Our target is a bacterial DUF7768 domain-containing protein: MKRPLAYITAAWSGDHAADTKQAAQYCRAVYEAGFSPICPCLYLPLFLNGAIPEEHKSGIDMSRDLLRRAHVVVVCGDGMNEDMKNDITIAGRLNITATTLNGILTVKTQGQEKDHASPKEPHRTDL

Our starting design is a 63-residue helical minibinder: SAIERLARMRAEVIRTGSPKKLRRLSKAVAKVIAREPDLGRGLEIFKTFMDSVFQALARRAAQ

In silico complex, binder last:
């Protein structure tokens, strides 16, 4: 089976260099847990200018589109901001489990013995 | 209260180990967080219920 998708959410500082380093660390942990990490803050700033309101909105929309496709949301770090709260709220509406880095290994262990993390999760295609 | 309801749901997840009940708990926690105006308290609620349930499920699986 392909690696299940894990959307990483955190209270990003806005300092792109620091956030990239932290995001890479979270992605490595998610990869080691057996998931494919989705972390838009690693790449959206490479081609979007968040100071332009339309491009800021597009970044939010694209991130939400990716979240809808995830099997799990991974809540990372020791802080929360409004974007992170919104991600958790959306995950709840879409019936996507939100876990922590500590909890992700538990999800992997249960998933290895089950096959219903399969590509037949229809709620991710509700659009 | 909302917190008391979450505690009962958490206990049921731990008792049964049910993936479906875990998803229900996660959804219920998300709803509580959506209504919590204090972001620090919201994260605290999330970690209290989700970290503890995962730790308990890991202990259950090790038996």

The binder's second helix lies against target residues Ile88, Gly92 and Thr97. Its third runs from the target's loop around Met80, across strand residues Val75, Thr99 and Thr100, to Val107. Every structure and binding effect here, however plausible, is a computed prediction, not a measurement.

We begin with three binder swaps: arginine 23 to leucine, glutamate 36 to proline and proline 37 to glutamate. Arg23 grazes target Asn95 and Thr97, Glu36's backbone hydrogen-bonds to target Lys85, and Pro37 brushes that lysine. With these installed, the binder is predicted to prove far inferior. Leu23 settles against target residues 95 to 97, but both loop positions let go of Lys85. Moving the proline may distort the loop, though we can't separate the three effects. The start remains the current lead.

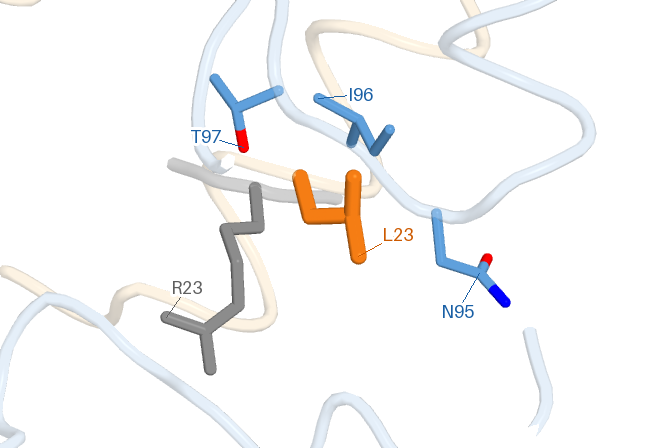
Arginine 23 to leucine, old side chain gray and new orange, with target Asn95, Ile96 and Thr97 in blue. Only one of the repeated predictions is pictured each time, with dashes for its possible hydrogen bonds; the description keeps to bonds found in a majority of the models.

Next comes glycine 42 to methionine, in the third helix, where the glycine only skims target Met80. Scored against the target, this variant shows a predicted loss in affinity. Met42 presses on target Met80 and Lys85, while binder Leu39 loses both, so the added bulk probably displaces a useful neighbor. We keep glycine.

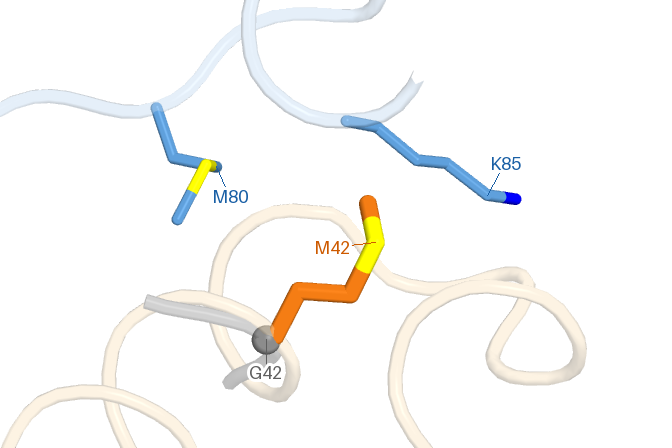
Glycine 42 to methionine, beside target Met80 and Lys85.

Round three combines leucine 39 to asparagine, glycine 42 to proline and phenylalanine 54 to tyrosine. Leu39 rests on target Met80, Asn81, Glu82 and Lys85, and Phe54 on target Thr99, Gly103, Thr106 and Val107. The trio is expected to weaken binding greatly. Asn39 holds nothing steadily, although Pro42 reaches target Met80 and Lys85, and Tyr54 hydrogen-bonds to target Ala98's backbone. Lost leucine packing and a proline within a helix are both plausible causes. We drop all three.

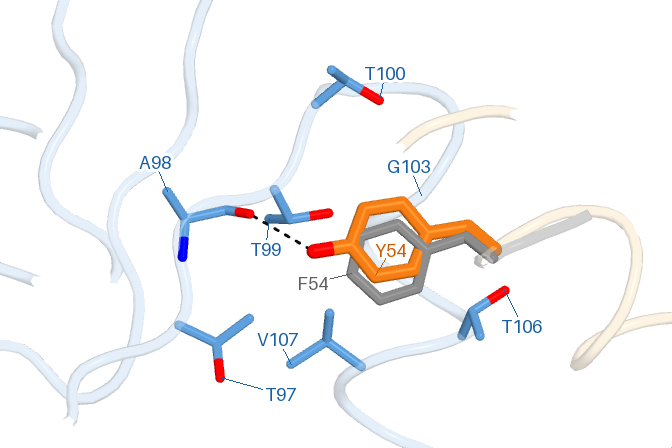
Phenylalanine 54 to tyrosine, with target Ala98, Thr99, Gly103 and Val107.

Now take aspartate 51 to glutamine. This third-helix aspartate touches and hydrogen-bonds to target Thr100. In our computational screen, the swap is predicted to leave binding essentially unchanged. Glutamine makes the same contacts, suggesting that the negative charge is dispensable. The current lead stands.

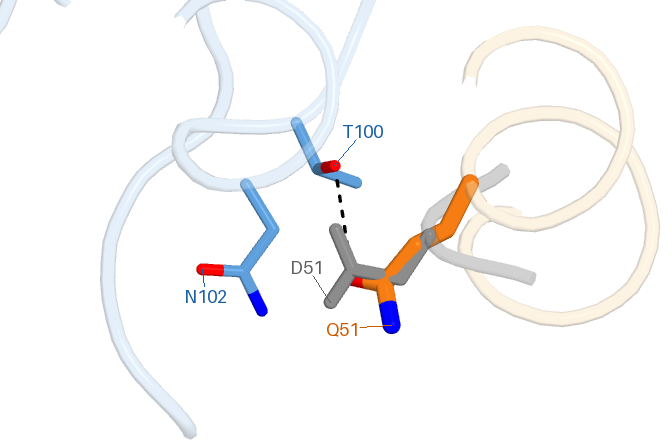
Aspartate 51 to glutamine, near target Thr100 and Asn102.

On the second helix we try alanine 34 to glutamine, where alanine leans on target Thr89. What happens to modelled binding is that it stays about level. Gln34 leans on the same threonine, its amide apparently finding no partner, and we retain alanine.

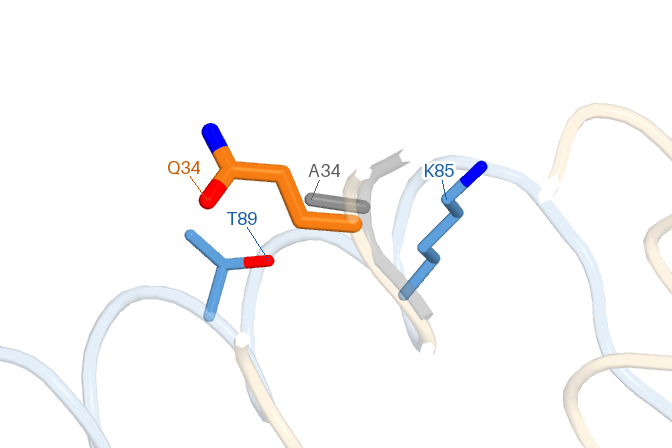
Alanine 34 to glutamine, near target Lys85 and Thr89.

Round six brings serine 26 to glutamine, lysine 27 to histidine and glycine 42 to arginine. Ser26 and Lys27, on the second helix, hydrogen-bond to the target backbone at Ala98 and Gly92 respectively. With these in place, we expect a much poorer binder. Gln26 adds a bond to target Ile96's backbone, and Arg42 forms a salt bridge with target Glu82, yet His27 loses contact and the binder shifts. The new polar contacts may not repay what is disturbed, but no single swap can be blamed. None is kept.

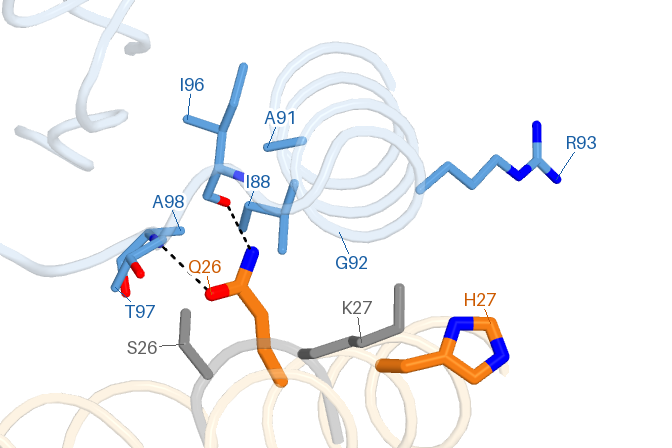
Serine 26 to glutamine and lysine 27 to histidine, with target Gly92, Ile96, Thr97 and Ala98.

Consider phenylalanine 46 to leucine. This third-helix ring lies on target Val75, Ala98, Thr99 and Thr100. Against the target, the variant shows a computed gain in affinity and becomes the current lead. Leu46 touches just Val75 and Thr100, but the binder resettles, bringing its Leu22 and Phe54 onto target Thr97 and its Met50 onto target Thr99. A smaller hydrophobic side chain probably lets the surrounding helices sit more snugly.

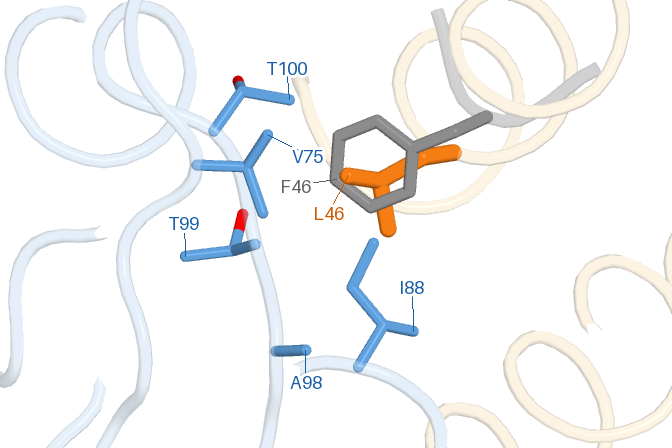
Phenylalanine 46 to leucine, among target Val75, Ile88, Ala98, Thr99 and Thr100.

From there we try lysine 27 to isoleucine, replacing the side chain bonded to target Gly92's backbone. This is expected to weaken binding. Ile27 touches target Gly92 and Asn95, but the binder moves and its Leu22 leaves target Thr97. The likely cost is the hydrogen bond, which a hydrocarbon side chain cannot donate. Lysine stays.

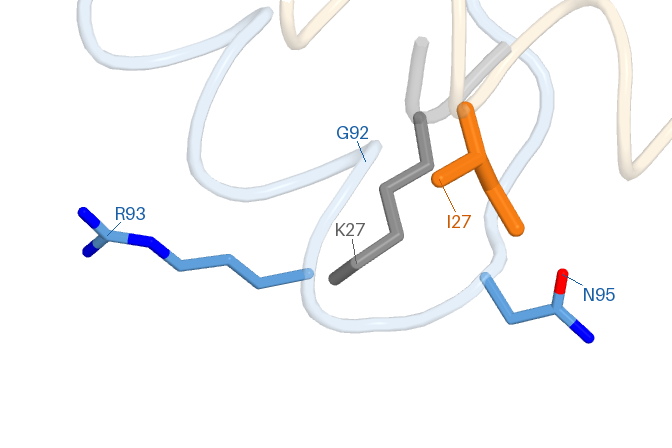
Lysine 27 to isoleucine, near target Gly92, Arg93 and Asn95.

One helical turn along is lysine 31 to glutamate, at a position with no lasting target contact. Our screen predicts about the same binding. Glu31 finds no partner either, which probably explains why reversing the charge matters so little. We don't carry it forward.

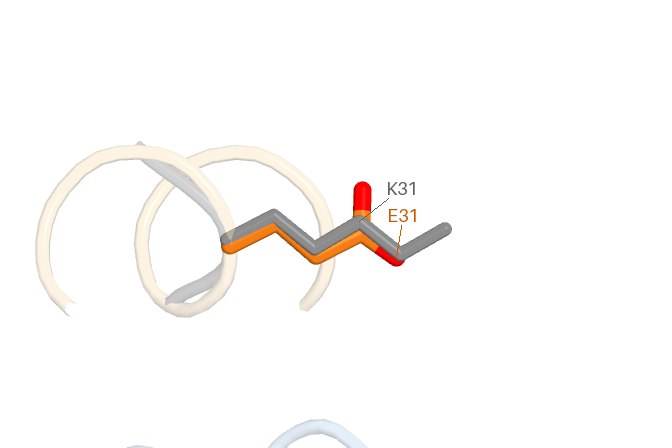
Lysine 31 to glutamate, with no target residue close enough to draw.

Round ten is serine 26 to tyrosine. The serine rests on target Thr97 and bonds to Ala98's backbone. Predicted binding goes up, making this the current lead. The ring spreads over target Ala91, Gly92, Ile96, Thr97 and Ala98, and its hydroxyl bonds to target Ile88's backbone. Covering more surface while satisfying its polar tip is the likely advantage.

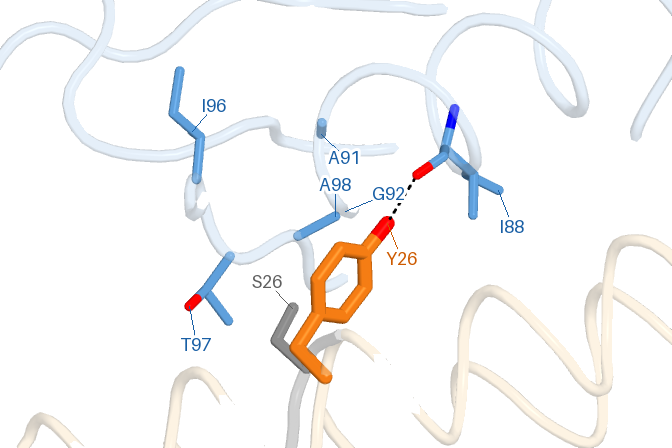
Serine 26 to tyrosine, among target Ile88, Ala91, Gly92 and residues 96 to 98.

Then come tyrosine 26 to serine, valine 53 to alanine and alanine 58 to arginine. Tyr26 has the contacts just described; on the third helix, Val53 has no steady target partner and Ala58 touches target Val107. With all three installed, the binder is predicted to prove superior, and it becomes the current lead. Ser26 resumes its earlier contacts. Arg58 lies against target Phe35 and hydrogen-bonds to the target backbone at Ala33 and Ile104. Arginine's reach and multiple donors offer an attractive explanation, but no variant isolates it, and we cannot conclude that serine beats tyrosine.

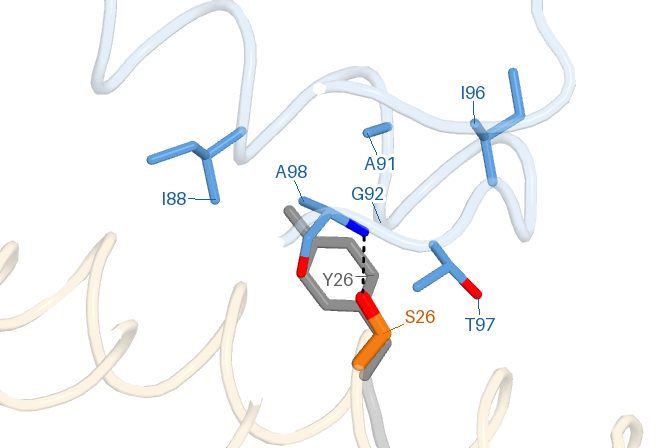
Tyrosine 26 to serine, among target Ile88, Ala91, Gly92 and residues 96 to 98.

Next door is arginine 59 to lysine, where the arginine just grazes target Val107. This variant shows no real change in computed affinity. Lys59 keeps the charge and makes no steady contact, so the position looks peripheral. Arginine remains.

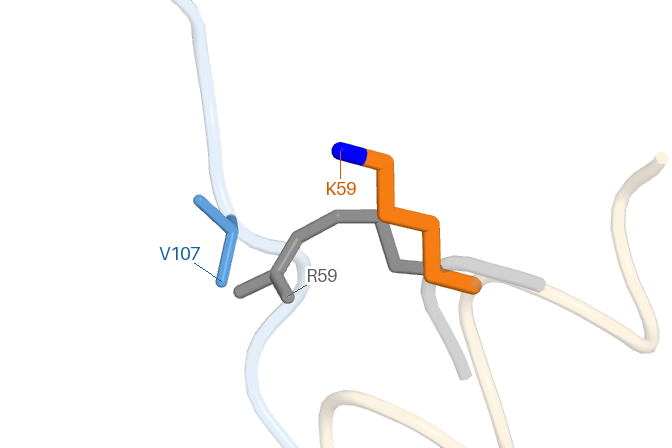
Arginine 59 to lysine, near target Val107.

Now we try leucine 46 to tyrosine, with the leucine sitting on target Val75 and Thr100. The swap is expected to weaken binding sharply. Tyr46 keeps both partners and bonds to target Thr99's backbone, but the binder shifts, losing Leu22 and Met50 packing and Lys27's bond to target Gly92. As with phenylalanine, an aromatic ring here seems too bulky for the neighboring contacts. We keep leucine.

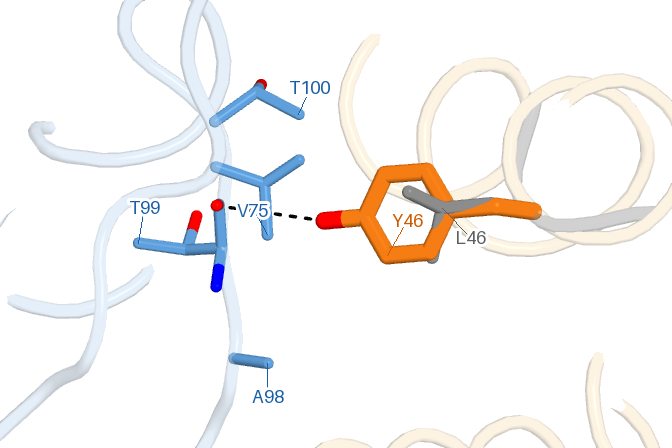
Leucine 46 to tyrosine, with the old binder overlaid on the new pose, beside target Val75, Ala98, Thr99 and Thr100.

Round fourteen is leucine 22 to glutamine, where the second helix meets target Thr97. Our screen predicts roughly unchanged binding. Gln22 keeps that contact and adds a hydrogen bond to the threonine, perhaps merely replacing bonds both would make with water. The current lead holds.

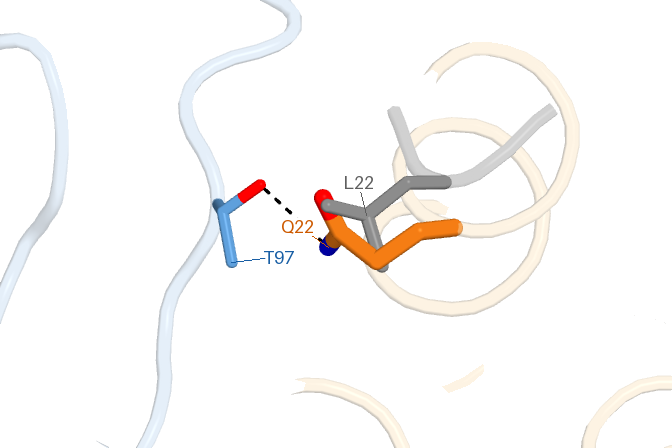
Leucine 22 to glutamine, beside target Thr97.

What about leucine 57 to valine, at a third-helix position without a stable target contact? Modelled binding stays put. Val57 doesn't engage the target either, so the size difference probably goes unfelt. Leucine is retained.

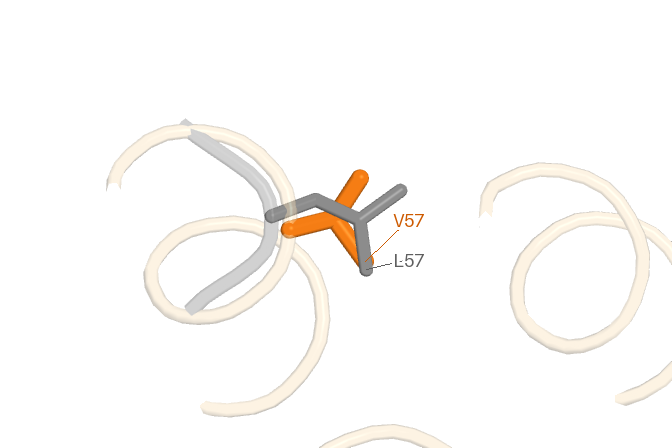
Leucine 57 to valine, with no target residue within drawing range.

On the same helix comes serine 52 to aspartate; the serine has no regular target partner. With aspartate installed, we expect a roughly equivalent binder. Asp52 also stays clear of the target, presumably leaving its charge in water, and we stay with serine.

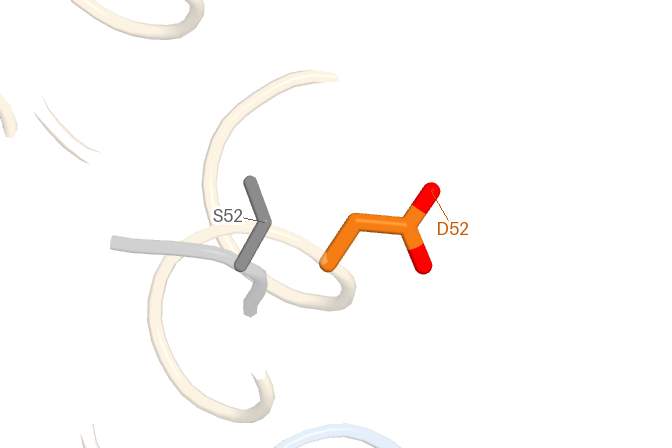
Serine 52 to aspartate, with no target residue near enough to show.

Round seventeen combines isoleucine 33 to tyrosine, glutamate 36 to tryptophan and leucine 46 to methionine. The backbones of binder Ile33 and Glu36 bond to target Lys85, while Leu46 rests on target Val75 and Thr100. The variant shows a large predicted loss in affinity. Tyr33 meets target Met80, Lys85 and Ile88, but Trp36 only brushes Lys85, and both backbone bonds disappear. Met46 lies along target residues 98 to 100, leaving Val75. Either loss could matter, and we adopt none of these swaps.

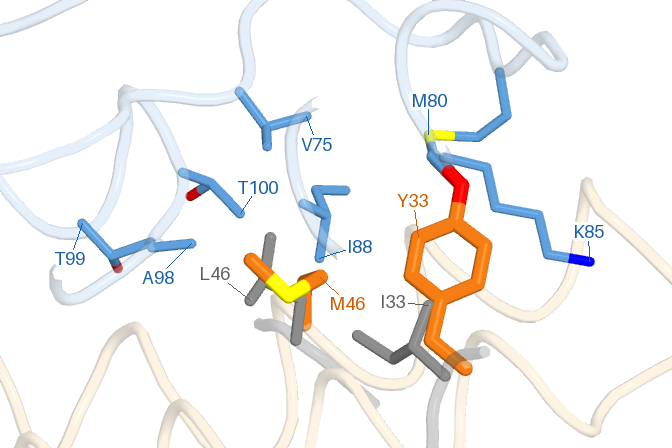
Leucine 46 to methionine and isoleucine 33 to tyrosine, with target Val75, Met80, Lys85, Ile88 and Thr100.

The best design overall is therefore round eleven's, carrying Leu46, Ala53 and Arg58, and predicted to bind far better than the start: SAIERLARMRAEVIRTGSPKKLRRLSKAVAKVIAREPDLGRGLEILKTFMDSAFQALRRRAAQ

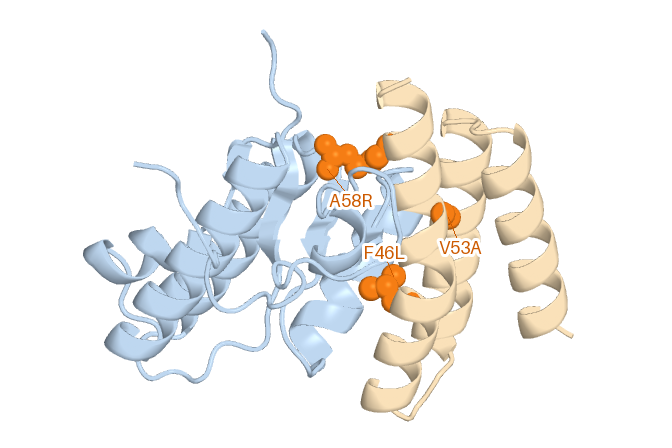
The final complex, target pale blue and binder pale orange, with side chains that differ from the start as orange spheres.

So what does this target want? At binder position 46, the predictions favor a medium-sized aliphatic side chain, leucine, over an aromatic ring. Along that helix, hydrophobic Leu39 and Leu43 cover the target loop around Met80, while Met50 and Phe54 meet target Thr99. Position 51 accepts either aspartate or glutamine as a partner for target Thr100. Binder Gln55 and Arg58 reach the target backbone, though the arginine is favored only as part of a combination.

On the binder's second helix, the predictions favor lysine at 27, donating a hydrogen bond to target Gly92. Position 26 takes serine or tyrosine, with tyrosine ahead in the only direct comparison and untested alongside Arg58. Swaps at binder positions 22, 31, 34, 52, 57 and 59 make little computed difference.

The predictions argue against bulk at binder Gly42, a ring at 46 and giving up the donor at 27. More tentatively, since those swaps come in groups, they discourage making Leu39 polar or remodelling the loop that holds target Lys85. Above all, they favor new contacts that leave the rest of the interface well seated.